Designing a minibinder against a DUF177 domain-containing protein

The site on this Parachlamydiaceae protein poses a mixed chemical problem: exposed leucines and aromatic rings lie among many acidic side chains and a few basic ones. A binder must cover the greasy patches while accommodating the charges around them.

Target sequence: MDDVFKIYVDQLRDGHEKDIHESLSPEFLDVNERDLDFKKIVELKGVAYTAEDELVLNWTIQAEALIACSICDEKVPVEIYIDNFYHSEPLSEIKGAIFNFKDLLRETILLEVPAFAECNDGNCPRRQEVSKYLKEPSQDQTDEEDGYQPFADLDWKQ

Starting binder, 65 residues with three helices: GESLMRRIKKFIERAPPDSPDLLYAYRFLKNLAEYYKKNGMKWRLRVAEYLLRKVRKKMKKYKNQ

All structures and binding changes here are computational predictions, and none has been observed experimentally. Each step makes swaps in the reference, the best design so far. Residues belong to the binder unless marked as the target's.

Phe11 in helix 1 rests on target Pro150 and Phe151, and Phe28 in helix 2 on target Phe151 and Trp156. Does the Phe11Leu/Phe28Ala variant hold the target more tightly? Seemingly not; its predicted grip stays similar, and the reference stands. The binder shifts, Leu11 makes no lasting contact, and Ala28 reaches only Phe151. Neither ring appears essential.

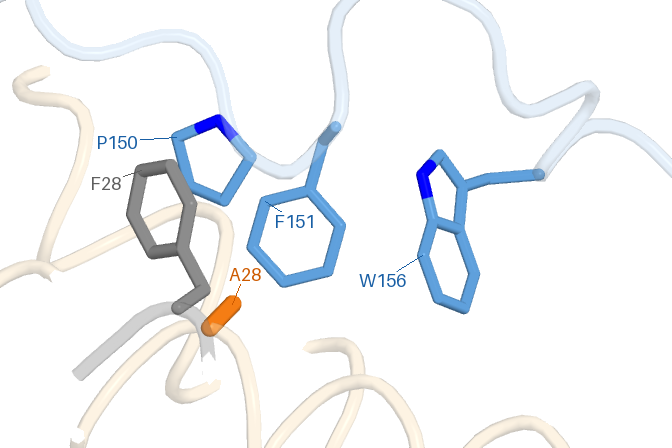
Phe28Ala near target Pro150, Phe151 and Trp156, with the old side chain gray, the new one orange and target residues blue. Only one of the repeated predictions is pictured each time, with dashes for its possible hydrogen bonds; the discussion ignores those that don't recur across predictions.

Arg44 in helix 3 forms a salt bridge with target Asp35 and hydrogen-bonds to the backbone of target Gln158. In which direction does Arg44Glu push predicted binding? Sharply downward. No reliable bound arrangement emerges, probably because an acid now faces an acid.

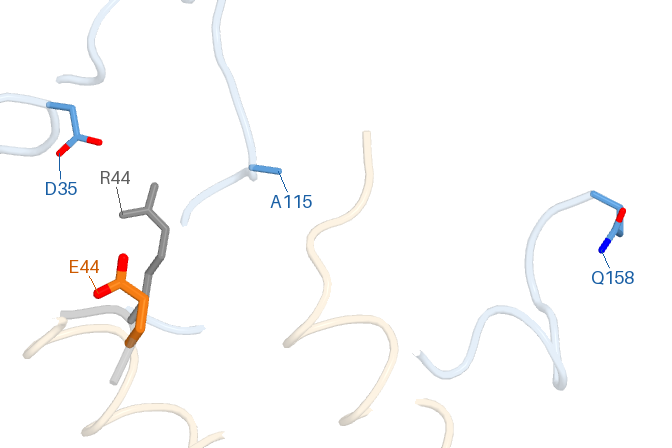
Arg44Glu with target Asp35, Ala115 and Gln158.

In helix 3, Arg46 bonds to target Asp30 and the Leu29 backbone but lies near the like-charged target Arg106, while Arg53 pairs with target Glu107. Is Arg46Ala/Arg53Asn positive, negative or null for predicted affinity? Negative, most likely. The binder's placement becomes uncertain. Removing two salt bridges could explain this, though their shares cannot be separated.

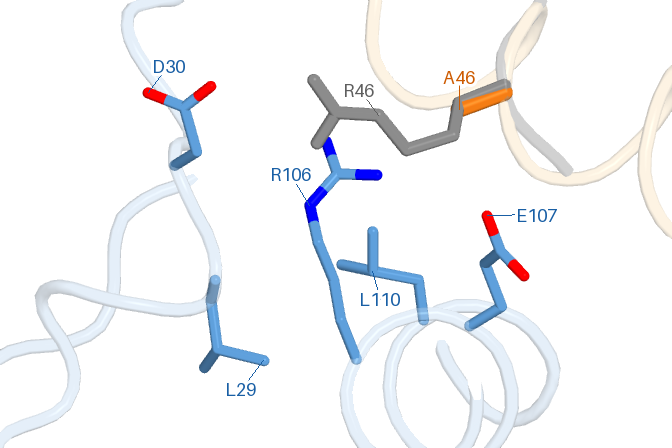
Arg46Ala with target Leu29, Asp30, Arg106, Glu107 and Leu110.

Ser3, in the opening loop, hydrogen-bonds to the backbone of target Leu111, and Asp21 in helix 2 to target Tyr148. Does the binder bind better with Ser3Val/Asp21Val? No, it is predicted to bind far worse, with no trustworthy docking. Valine's side chain can make neither hydrogen bond, and either loss might matter.

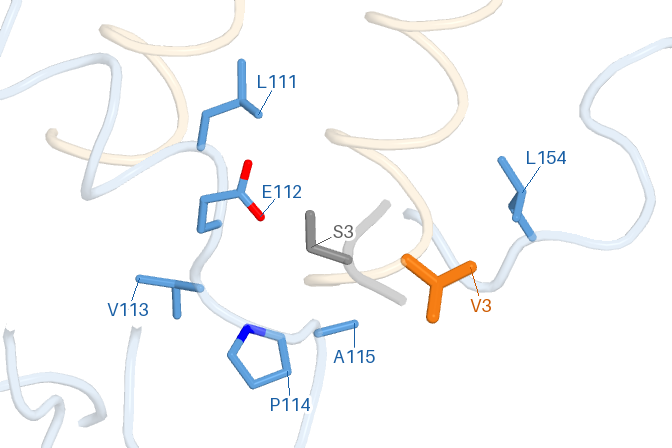
Ser3Val, laid onto the reference's pose, with target Leu111 through Ala115 and Leu154.

Tyr36 in helix 2 hydrogen-bonds to the backbone of target Trp156, and Arg46 sits between target Asp30 and Arg106. Is Tyr36Arg/Arg46Asp a gain, a loss or neutral? A predicted gain, and it becomes the reference. Arg36 bonds to the target's Gln158 backbone, and Asp46 forms a salt bridge with Arg106. Turning repulsion into attraction plausibly helps, although both swaps arrive together.

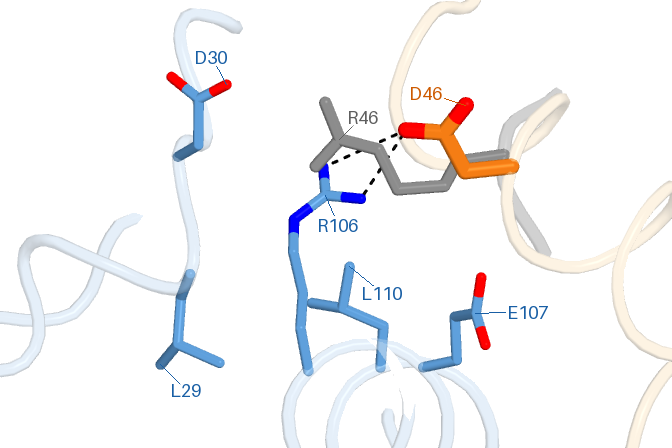
Arg46Asp with target Leu29, Asp30, Arg106, Glu107 and Leu110.

Tyr50 in helix 3 lies against target Glu107 and Leu111. Does Tyr50Leu tighten the hold? Seemingly not; the modelled grip loosens greatly. Leu50 touches only Glu107, and Trp43 loses target Val31. Leucine may fit this partly polar surface less well than a flat ring with a hydroxyl.

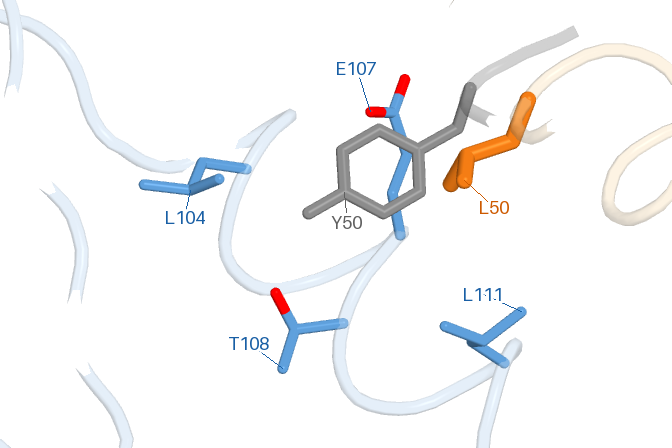
Tyr50Leu with target Leu104, Glu107, Thr108 and Leu111.

Arg36 bonds to the target's Gln158 backbone, and Arg53 to target Glu107. Which way does Arg36His/Arg53Lys move computed binding? Downward. The binder shifts, and neither new residue keeps a stable contact. Lysine preserves the charge, so arginine's reach and broad hydrogen-bonding tip may matter, but His36 could also be responsible.

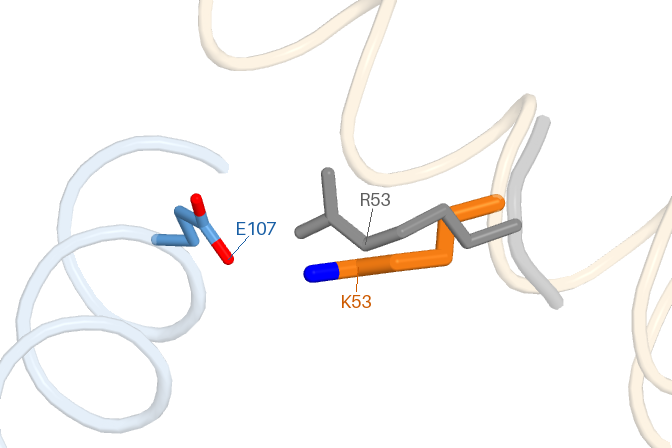
Arg53Lys with target Glu107.

Leu4 in helix 1 touches target Leu154, and Asp46 pairs with target Arg106. How does Leu4Phe/Asp46Arg rate for predicted affinity? Negative, most likely. Phe4 adds contact with target Ala115, and Arg46 bonds to the target backbone at Leu29 and Asp30. Yet Arg46 again sits near Arg106, and Trp43 loses target Val31 and Leu110. This fits a preference for an acid at 46 without isolating it.

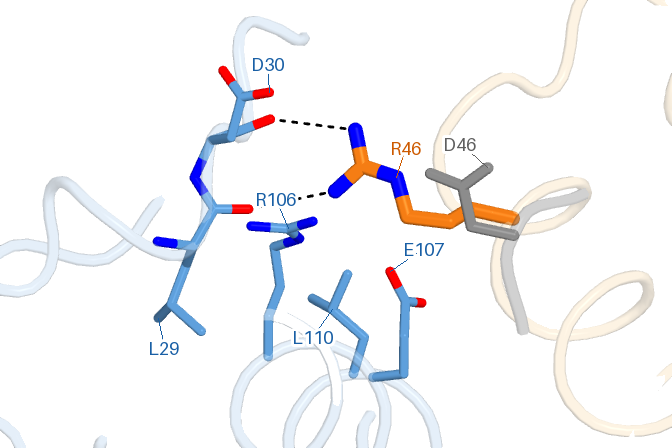
Asp46Arg with target Leu29, Asp30, Arg106, Glu107 and Leu110.

Tyr50 still covers target Glu107 and Leu111. Does the binder do better with Tyr50Trp? No, predicted binding is worse. Trp50 touches the same two residues, so the contacts do not explain the drop. With both a smaller and a larger replacement faring worse, tyrosine's shape or hydroxyl may be what suits the site.

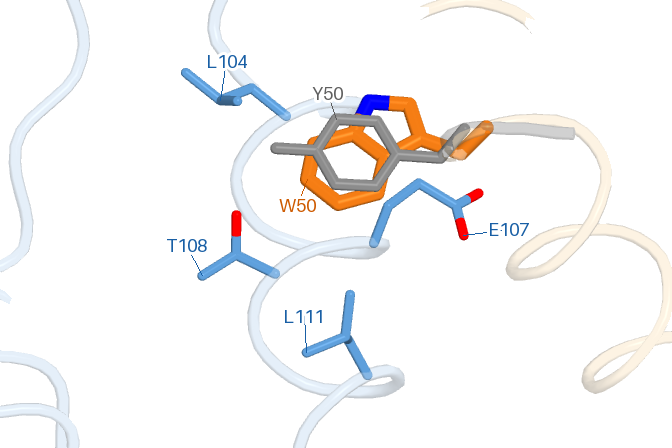
Tyr50Trp with target Leu104, Glu107, Thr108 and Leu111.

Arg36 and Arg53 still hold the target's Gln158 backbone and Glu107, respectively. Which label fits Arg36Gln/Arg53Pro: gain, loss or neutral? A large predicted loss, with no dependable bound structure. Proline removes the salt bridge and probably disrupts helix 3, though Gln36 may contribute.

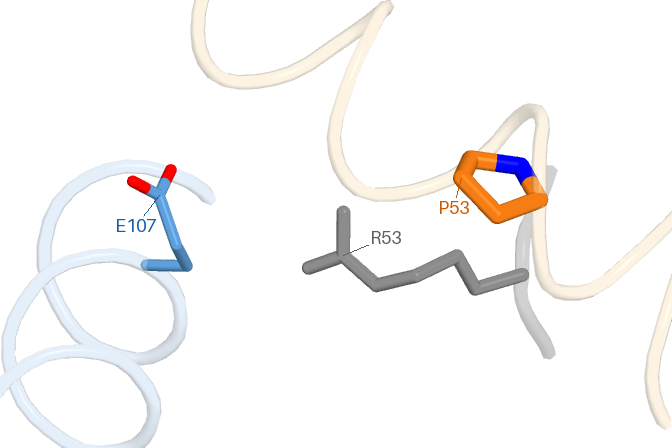
Arg53Pro with target Glu107.

Leu23 in helix 2 has no lasting target contact, while Arg36 bonds to the target's Gln158 backbone. Does Leu23Glu/Arg36Tyr grip more tightly? Seemingly not; predicted binding stays similar, and the reference is unchanged. Glu23 makes no lasting contact either, and Tyr36 regains the target's Trp156 backbone. Position 36 apparently accepts either residue, suggesting that Asp46 drove the earlier gain.

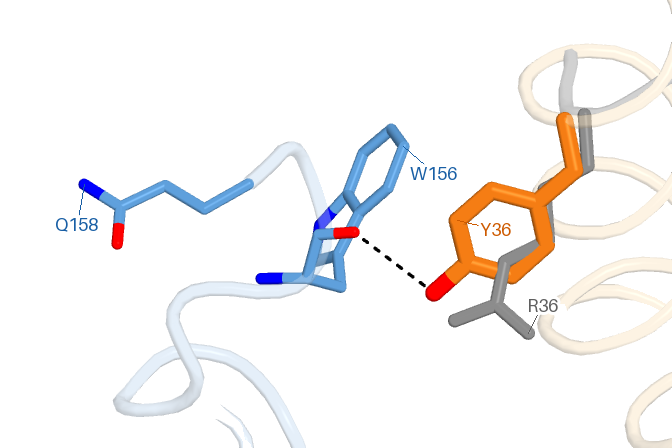
Arg36Tyr with target Trp156 and Gln158.

Lys9 in helix 1 leans on target Leu111. In which direction does Lys9Tyr push predicted binding? Upward, and the swap is carried forward. Tyr9 also touches Leu111, and its ring probably covers that leucine better than a flexible, charged chain. Elsewhere, Tyr50 lets go of Leu111 and Lys57 gains a salt bridge with target Glu89.

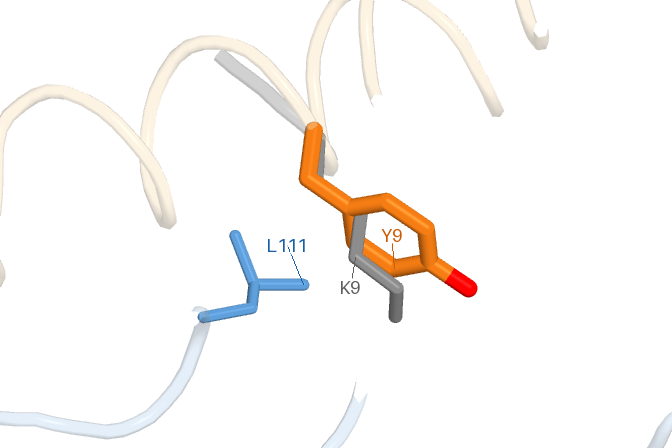
Lys9Tyr with target Leu111.

In helix 2, Asp21 hydrogen-bonds to target Tyr148, and Tyr24 lies along target Tyr148 through Phe151. Is Asp21Gln/Tyr24Phe positive, negative or null? Negative for predicted affinity, most likely. Gln21 touches Tyr148 without the hydrogen bond, Phe24 keeps only Pro150 and Phe151, and Arg7 loses its salt bridge with target Asp153. A looser hold on the target's tail may be the cause.

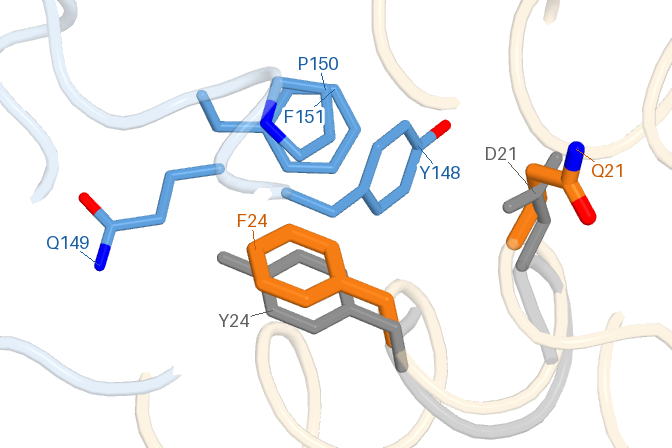
Tyr24Phe and Asp21Gln with target Tyr148, Gln149, Pro150 and Phe151.

Phe28 touches target Phe151 and Trp156, and Lys57 in helix 3 pairs with target Glu89 and Glu93. Does the binder bind better with Phe28Leu/Lys57Arg? Yes, by prediction, and this becomes the reference. Leu28 keeps Phe151, Asn31 now meets Trp156, and Gly1 forms a backbone hydrogen bond with target Ala115. Arg57 retains both salt bridges and may span the two acids more comfortably, but neither swap can be credited alone.

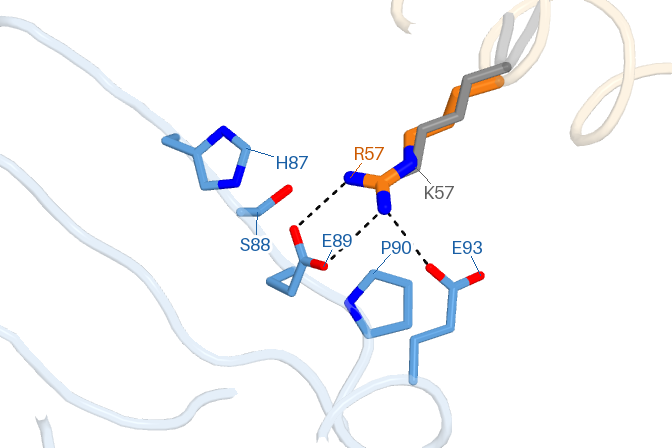
Lys57Arg with target His87, Ser88, Glu89, Pro90 and Glu93.

Tyr24 now touches target Phe151, and Tyr50 target Leu104 and Glu107. Is Tyr24Ile/Tyr50Trp a gain, a loss or neutral? A predicted loss. Ile24 has no firm contact, Trp50 trades Leu104 for target Leu111, Arg53 loses Glu107, and Asp46 ends up near that acid. Either swap could contribute, and tryptophan has already fared worse on its own.

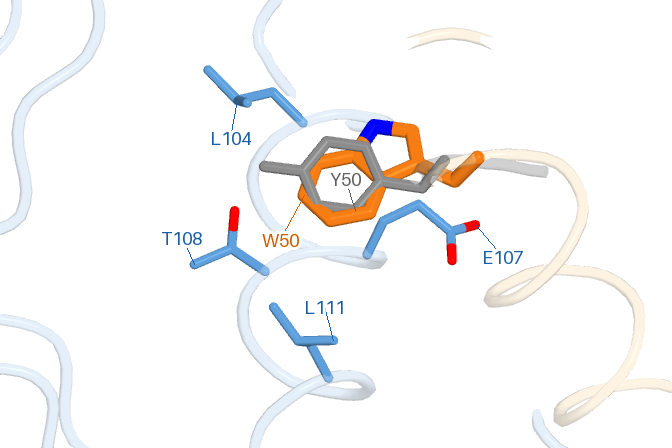
Tyr50Trp with target Leu104, Glu107, Thr108 and Leu111.

Ser3 now rests on target Ala115, and Tyr50 on target Leu104 and Glu107. Does Ser3Met/Tyr50Trp hold on more tightly? Seemingly not; the predicted grip loosens greatly. Met3 moves to target Val113 and Pro114, Trp50 keeps only Glu107, and Leu51 loses target Leu111. The drop exceeds that of Tyr50Trp alone in an earlier reference, hinting that methionine adds a cost.

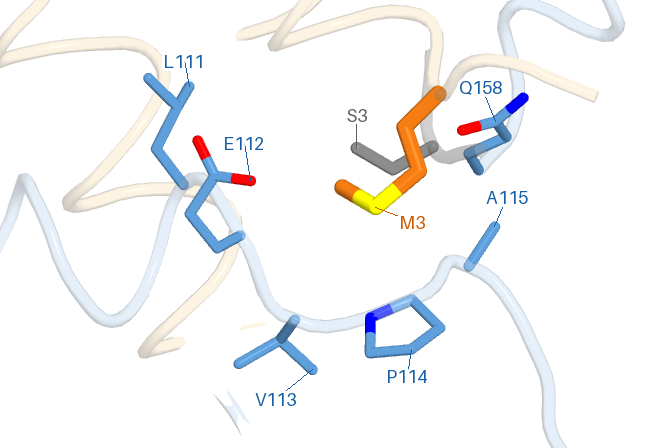
Ser3Met with target Leu111 through Ala115 and Gln158.

The best design overall carries Lys9Tyr/Phe28Leu/Tyr36Arg/Arg46Asp/Lys57Arg. It is predicted to bind far better than the start, with a confidently modelled interface.

Final binder: GESLMRRIYKFIERAPPDSPDLLYAYRLLKNLAEYRKKNGMKWRLDVAEYLLRKVRRKMKKYKNQ

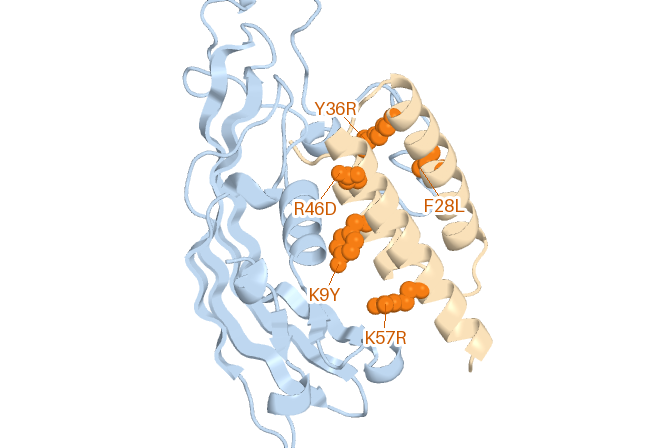
The whole final complex, with the target pale blue, the binder pale orange and side chains that differ from the start as orange spheres.

The predictions favor a hydrophobic center bordered by matched charges. Tyr9, Val47 and Leu51 cover target Leu111, while Trp43 fills the patch formed by target Val31, Leu36, Leu110 and Val113. Tyrosine is preferred at 50, against target Leu104 and Glu107. Nonpolar and aromatic side chains from helices 1 and 2 hold target Phe151 and Trp156, with some freedom of size at 11 and 28.

Around that center, the predictions favor arginine at 44 for target Glu33 and Asp35, at 53 for target Glu107, and at 57 for target Glu89 and Glu93, with an acid at 46 for target Arg106. Position 36 tolerates arginine or tyrosine. The clearest things to avoid are glutamate at 44 and leucine or tryptophan at 50. Paired swaps also argue, less directly, against replacing Arg53, especially with proline, and against giving up Ser3, Asp21 or Tyr24.